Student: The target is signal peptidase I from a Chloroflexota bacterium: MLRRLRALLPFDRFIVEGESMTPSVSPGERVFVNRAAYWFGPPKAGDLVVLRDPRKPERLLIKRIDEAHGNSFEVAGDNVDASTDSRTFGPVPADLILGKVWFRY

The starting minibinder is: DEEEEVRRFLGPGDENGIAGLKIIIEEVKKDPEKYEYVIQNKKKMSKEDKFHLAFVLSKYFPDDEFVKEVIKKLLQ

A model of the two together, with the target as the first chain:
């Protein structure tokens, strides 16, 4: 019962391993993510999100929403030289965006 | 190019978000420098998100005096 109830709660924790969001978020930092952030409204420019890599969906990325195009979103890392993002793979559909980063800890 | 940028926590207590939040609360209770770091970090949240987090904290940790102080700082 506890597992079933807990599985309905919309929060996840992640550890950052990549460099693409430095200095905003650095490797070794942890993030608390709201998976329900976009159930009732779209991602907005400036949001920090966890998403699936559209080229390799098993891989998880952390990026900032740069621009919205209907139901597709351009994402970018804050560390331009260390980020593979929409400059390479184009805008991503909303269903690849897993949730909004609320805070680092 | 094979590395993940982030990895989900999969240890005990990581299968739900409230247990994860409780873990964070206990960590920051024990470490004033981490508490200050998290509070400064939370100030960058939108006003809407801060109210949402405060509601969650008040609902699931209603009698925790430390959490009450966190809520006050969050809503300043």
């Amino acid at each position: 019962m506890l597992r079933r109830l807990r599985a309905l709660l919309p929060f996840d924790r992640f550890i950052v391993e990549g460099e693409s969001m430095t200095p905003s978020v650095s490797p070794g930092e942890r993030v608390f993510v709201n998976r329900a952030a976009y159930w009732f409204g779209p991602p907005k420019a400036g949001d920090l999100v966890v998403l699936r890599d559209p080229r390799k969906p098993e891989r998880l990325l952390i990026k900032r929403i740069d621009e919205a195009h209907g139901n597709s979103f351009e994402v970018a890392g804050d560390n331009v030289d260390a980020s593979t993002d929409s400059r390479t793979f184009g805008p991503v559909p909303a269903d690849l965006i897993l949730g909004k980063v609320w805070f680092r800890y | 190019d094979e590395e993940e940028e982030v990895r989900r926590f999969l240890g005990p207590g990581d299968e739900n978000g409230i247990a994860g939040l409780k873990i964070i609360i206990e960590e920051v209770k024990k470490d004033p420098e981490k508490y200050e770091y998290v509070i400064q970090n939370k100030k960058k949240m939108s006003k809407e998100d801060k109210f949402h987090l405060a509601f969650v904290l008040s609902k699931y940790f209603p009698d925790d005096e430390f959490v009450k102080e966190v809520i006050k700082k969050l809503l300043q």

Where do they meet?

Tutor: Binder residues 5 to 9 run along the target's strand around Ile15, while the binder's helices cover target Phe11, Phe32, Trp102 and Phe103. The structures and binding effects here are computed, not measured.

Student: Does swapping binder Glu2 to Pro and Ile18 to Val make a stronger binder?

Tutor: No, it is predicted to be weaker. Pro2 loses the salt bridge to target Lys56. The shorter Val18 leaves target Arg6, Leu9 and Phe11, and the binder shifts. Either swap could be responsible.

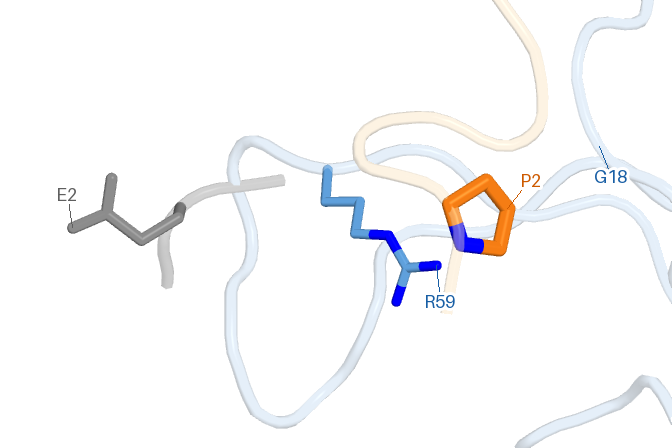
Glu2 to Pro near target Gly18 and Arg59, with the old side chain gray, the new orange and the target blue. Dashes in these pictures mark polar contacts in a single prediction; only those that persist from model to model count as bonds in the text.

Student: Which way does Asp1 to Ile push binding?

Tutor: Downward, in the prediction. Asp1 makes a salt bridge and a backbone hydrogen bond with target Arg59. Ile1 keeps neither and the binder shifts, suggesting that the acid helps anchor this end.

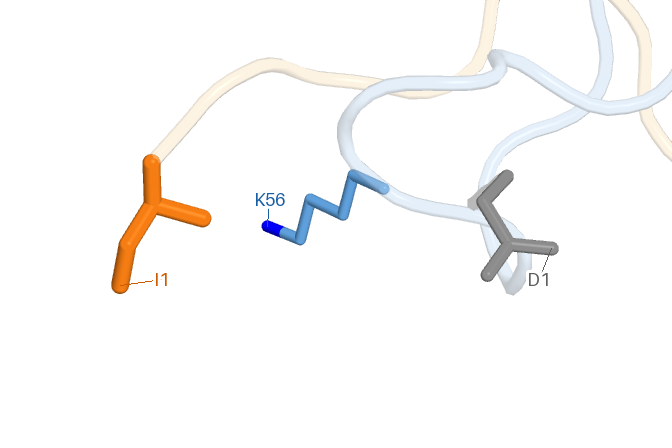
Asp1 to Ile, with target Lys56.

Student: Do Glu27 to Ile and Leu53 to Tyr loosen the hold?

Tutor: Yes, the predicted hold is far weaker. Glu27 pairs with target Arg30, and Leu53 rests on target Trp102 and Phe103. The mutant has no reliable placement, so its contacts are unknown.

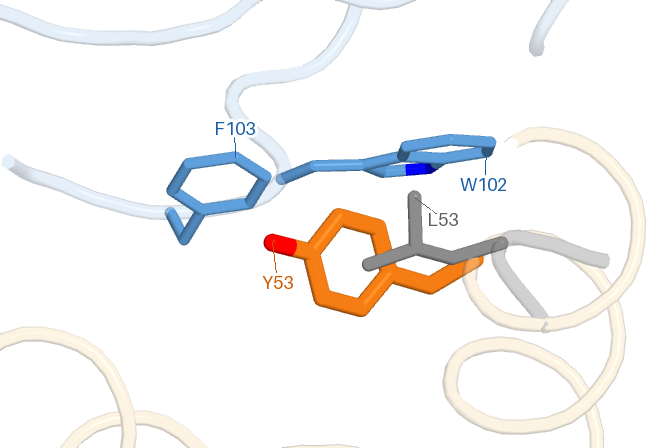
Leu53 to Tyr, overlaid on the baseline beside target Trp102 and Phe103.

Student: With Arg8 to His and Gly20 to Gln, would binding strengthen?

Tutor: No, it is expected to weaken. His8 still touches target Phe14 but loses the salt bridge to Asp12. Gln20 gains packing on target Arg13, apparently without compensating.

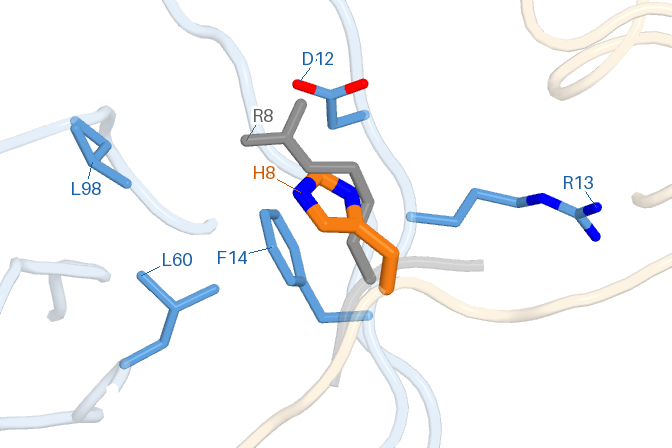
Arg8 to His, with target Asp12, Arg13 and Phe14.

Student: Is the Tyr37 to Lys mutant a weaker or stronger partner?

Tutor: Stronger, by prediction. Tyr37, in the second helix, hydrogen-bonds to target Glu29 and Arg104. Lys37 forms a salt bridge with Glu29 and lies against Arg104 and Tyr105. That pairing probably outweighs repulsion from Arg104. This becomes the baseline.

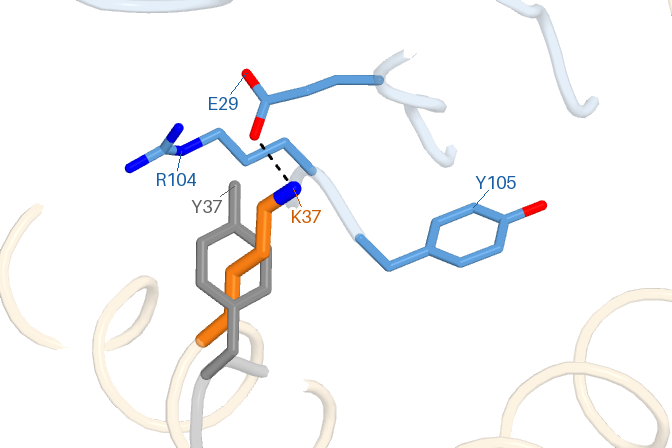
Tyr37 to Lys, with target Glu29, Arg104 and Tyr105.

Student: Do Asn41 to Tyr and Val56 to Ile beat that baseline?

Tutor: No, predicted binding is much weaker. Position 41 leaves target Phe103 and Arg104 for Leu8, Leu9 and Pro10, while position 56 leaves target Phe11 for Leu2 and Leu5. Binder Lys37 loses its salt bridge too. The added bulk may displace the helices.

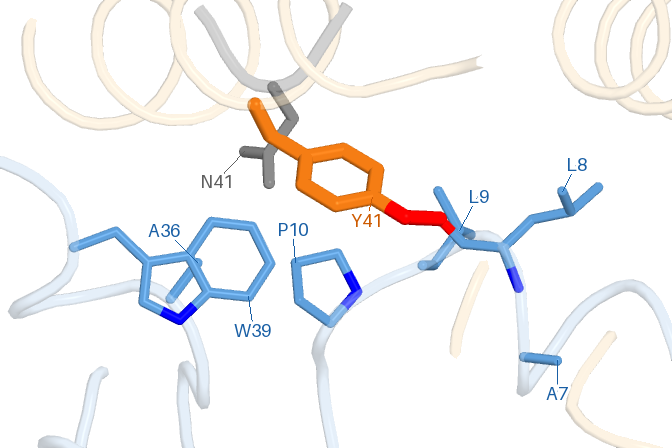
Asn41 to Tyr, with target Leu8, Leu9 and Pro10.

Student: Where does Leu21 to Met take binding?

Tutor: Down, as modelled. Met21 keeps leucine's contact with target Phe32 and also reaches Phe11, so the contacts don't explain the decline.

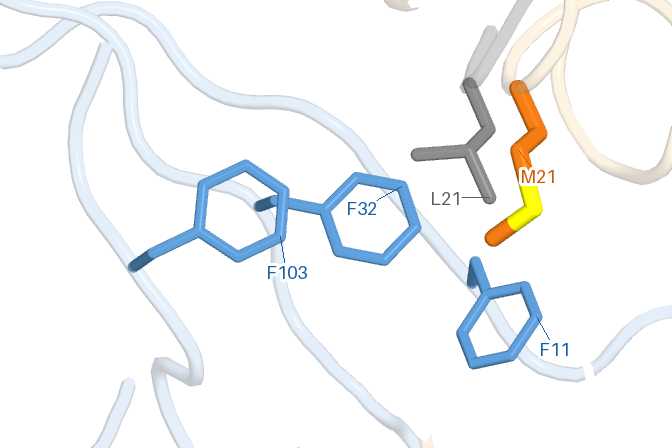
Leu21 to Met, with target Phe11, Phe32 and Phe103.

Student: Does Asp49 to Phe reduce the hold?

Tutor: Yes, sharply, in the prediction. Asp49, in the third helix, pairs with target Lys100 and touches Trp102. The mutant finds no dependable position, plausibly because a bulky, uncharged ring cannot replace that salt bridge.

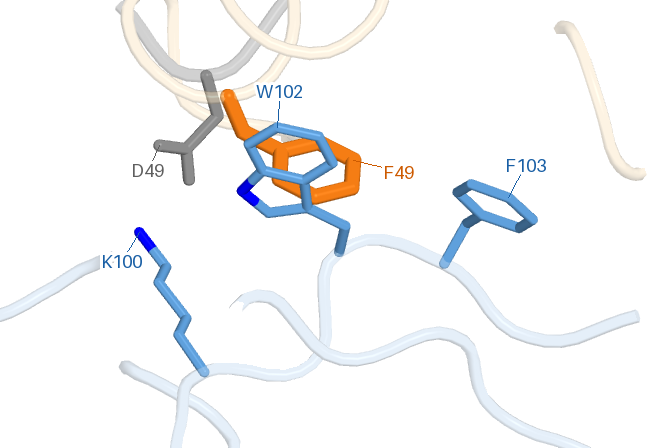
Asp49 to Phe, overlaid on the baseline beside target Lys100, Trp102 and Phe103.

Student: Would Glu15 to Met with Leu53 to Ala strengthen binding?

Tutor: No, it is predicted to weaken greatly. Glu15 has no lasting contact, and Met15 only grazes target Arg13. Ala53 loses target Phe103 and scarcely reaches Trp102, which binder Met45 also leaves. Lost hydrophobic packing is a likely contributor.

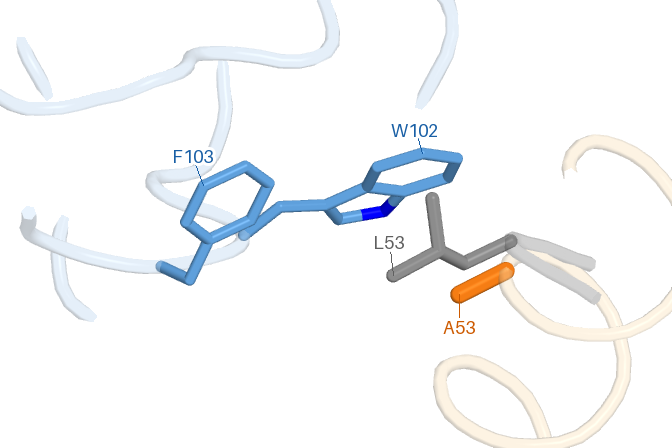
Leu53 to Ala, with target Trp102 and Phe103.

Student: Do Lys34 to Glu and Leu53 to Phe give a weaker or stronger partner?

Tutor: Weaker, the prediction says. Glu34 removes a positive charge near target Arg30, and Phe53 retains both of leucine's aromatic partners. However, binder Lys37 loses target Glu29, and binder Ile24 loses target Phe103. Those indirect losses may matter more.

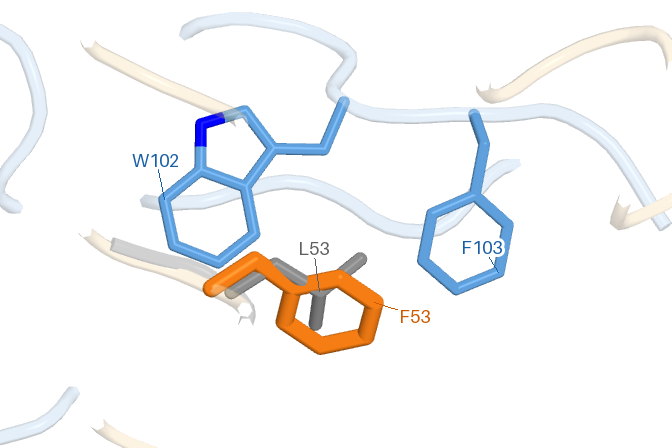
Leu53 to Phe, with target Trp102 and Phe103.

Student: Is Asn41 to His stronger than the baseline?

Tutor: No, computed binding is weaker. His41 lies against target Phe103 and Arg104 but lacks asparagine's hydrogen bond to the Arg104 backbone. Packing alone seems a poor substitute.

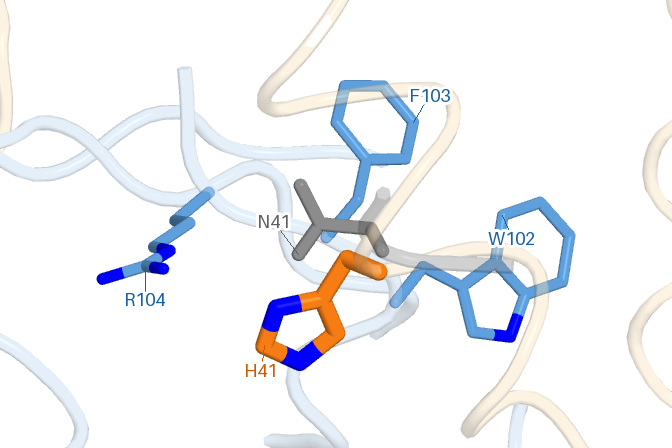
Asn41 to His, with target Trp102, Phe103 and Arg104.

Student: Which way do Glu2 to Gln and Pro12 to Leu move binding?

Tutor: It stays about level in the prediction. In this baseline, position 2 bonds to target Arg59 through its own backbone, which glutamine preserves. Neither residue at 12 makes steady contact. The baseline stays.

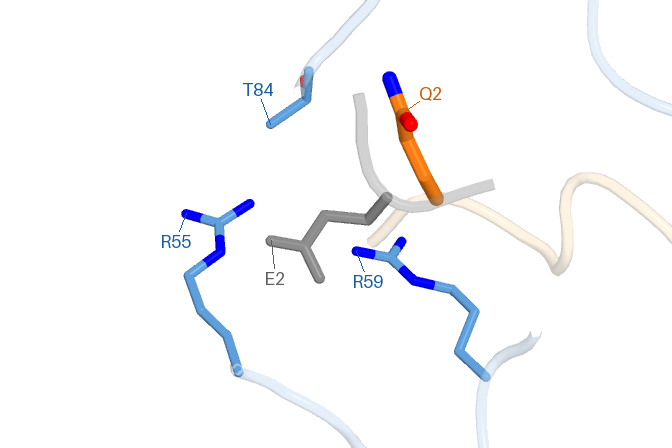
Glu2 to Gln, with target Arg55, Arg59 and Thr84.

Student: Does Glu4 to Asn loosen the hold?

Tutor: No, the modelled hold is about the same. Asn4 removes a negative charge near target Glu17 and bonds to the backbone of target Leu60, but binder Val6 loses its own bond there. These may cancel, and the swap is not kept.

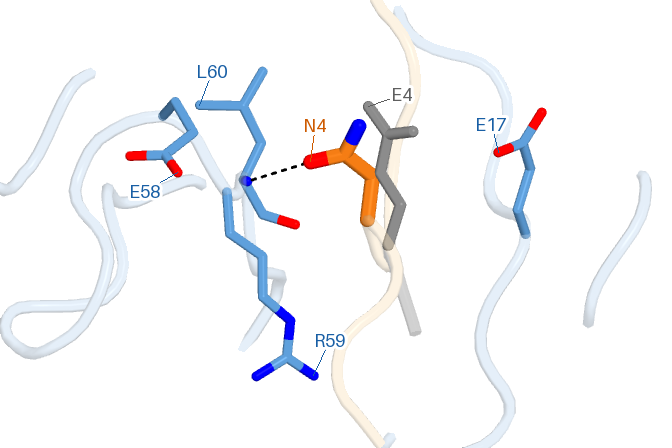
Glu4 to Asn, with target Glu17, Arg59 and Leu60.

Student: If the binder carried Glu4 to Gln and Leu53 to Ala, would binding improve?

Tutor: No, it is expected to weaken. Gln4 sheds the same charge, bonds to the backbone of target Glu58 and Leu60, and touches Arg59. Ala53 keeps target Trp102 but loses Phe103. Every mutant replacing Leu53 has fared worse, which implicates that position, although each carries a second swap.

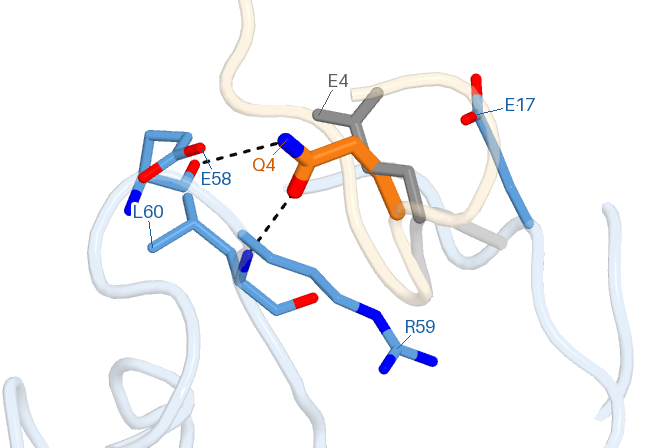
Glu4 to Gln, with target Glu58, Arg59 and Leu60.

Student: Do Glu3 to Tyr and Asn41 to Gln make a weaker or stronger partner?

Tutor: A stronger one is predicted. Tyr3 keeps the backbone bond to target Arg59 and adds packing on Gly18. Gln41 keeps the target Phe103 contact and the Arg104 backbone bond that histidine loses, while also packing on Arg104. Binder Val38 gains target Phe103 as binder Leu53 loses it. Either swap may be helping, and both enter the baseline.

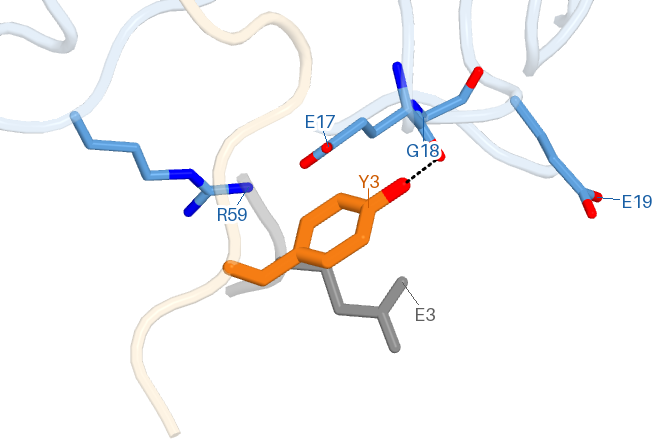
Glu3 to Tyr, with target Glu17, Gly18 and Arg59.

Student: Is the mutant with Ile18 to Tyr and Lys73 to Glu stronger than that?

Tutor: Yes, stronger as computed. Tyr18, in the first helix, keeps target Leu9 and trades Phe11 for Arg6. Binder Tyr60 now meets target Arg6 and Leu9, and binder Asn16 meets target Ala7. Position 73 makes no steady contact either way, so the wider packing is the likelier cause, though untested alone. Both swaps are kept.

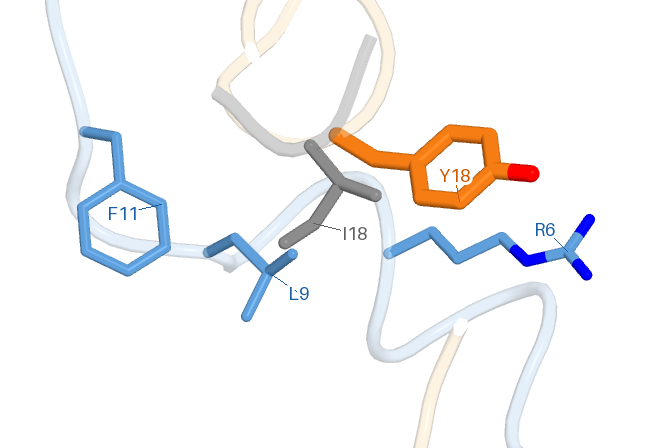
Ile18 to Tyr, with target Arg6, Leu9 and Phe11.

Student: In which direction does Phe9 to Met push binding?

Tutor: Essentially nowhere, by prediction. Met9 preserves the backbone bond to target Arg13 and the packing on Arg13, Ile15 and Arg30, and adds Phe14. A ring appears unnecessary here, but the baseline keeps Phe9.

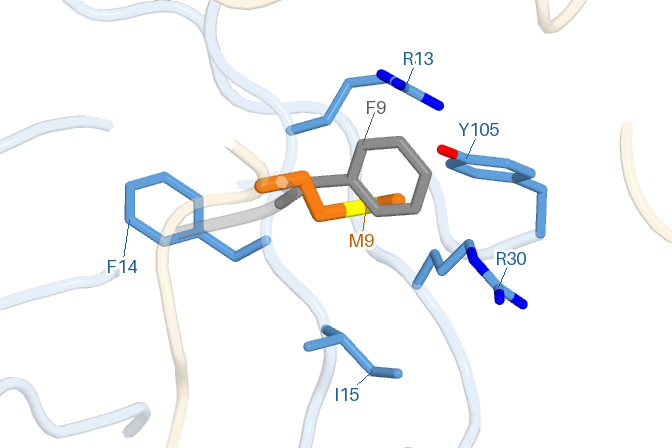
Phe9 to Met, with target Arg13, Phe14, Ile15 and Arg30.

Student: Which design is best overall?

Tutor: The one carrying Tyr3, Tyr18, Lys37, Gln41 and Glu73. It has a confidently modelled interface and is predicted to bind far better than the start: DEYEEVRRFLGPGDENGYAGLKIIIEEVKKDPEKYEKVIQQKKKMSKEDKFHLAFVLSKYFPDDEFVKEVIKELLQ

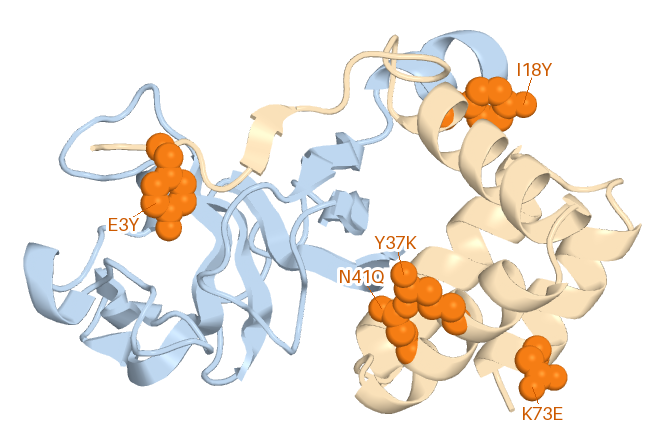
The final complex, with the target pale blue, the binder pale orange and the changed side chains as orange spheres.

Student: What does this target want from a binder?

Tutor: The predictions favor an extended segment whose backbone pairs with the target: binder Glu5 with Glu17, Gly18 and Leu60, Val6 with Leu60, Arg7 with Ile15, and Phe9 with Arg13.

They favor complementary charges, especially binder Lys37 against target Glu29 and binder Asp49 against target Lys100. Binder Asp1 also seems worth keeping, as do, less certainly, Arg8 facing target Asp12 and Glu27 facing target Arg30.

Hydrophobic binder residues cover the target's aromatic surface, with Leu21 and Ile24 on Phe32, Val38 on Phe103, Leu53 on Trp102 and Val56 on Phe11. Binder position 41 seems to suit an amide that bonds to the backbone of target Arg104, and position 18 a tyrosine against target Arg6 and Leu9.

The predictions argue against rings at 41 or 49, methionine at 21 and, tentatively, resizing Leu53. Extra contacts alone do not ensure better predicted binding, particularly when a salt bridge or backbone bond is lost.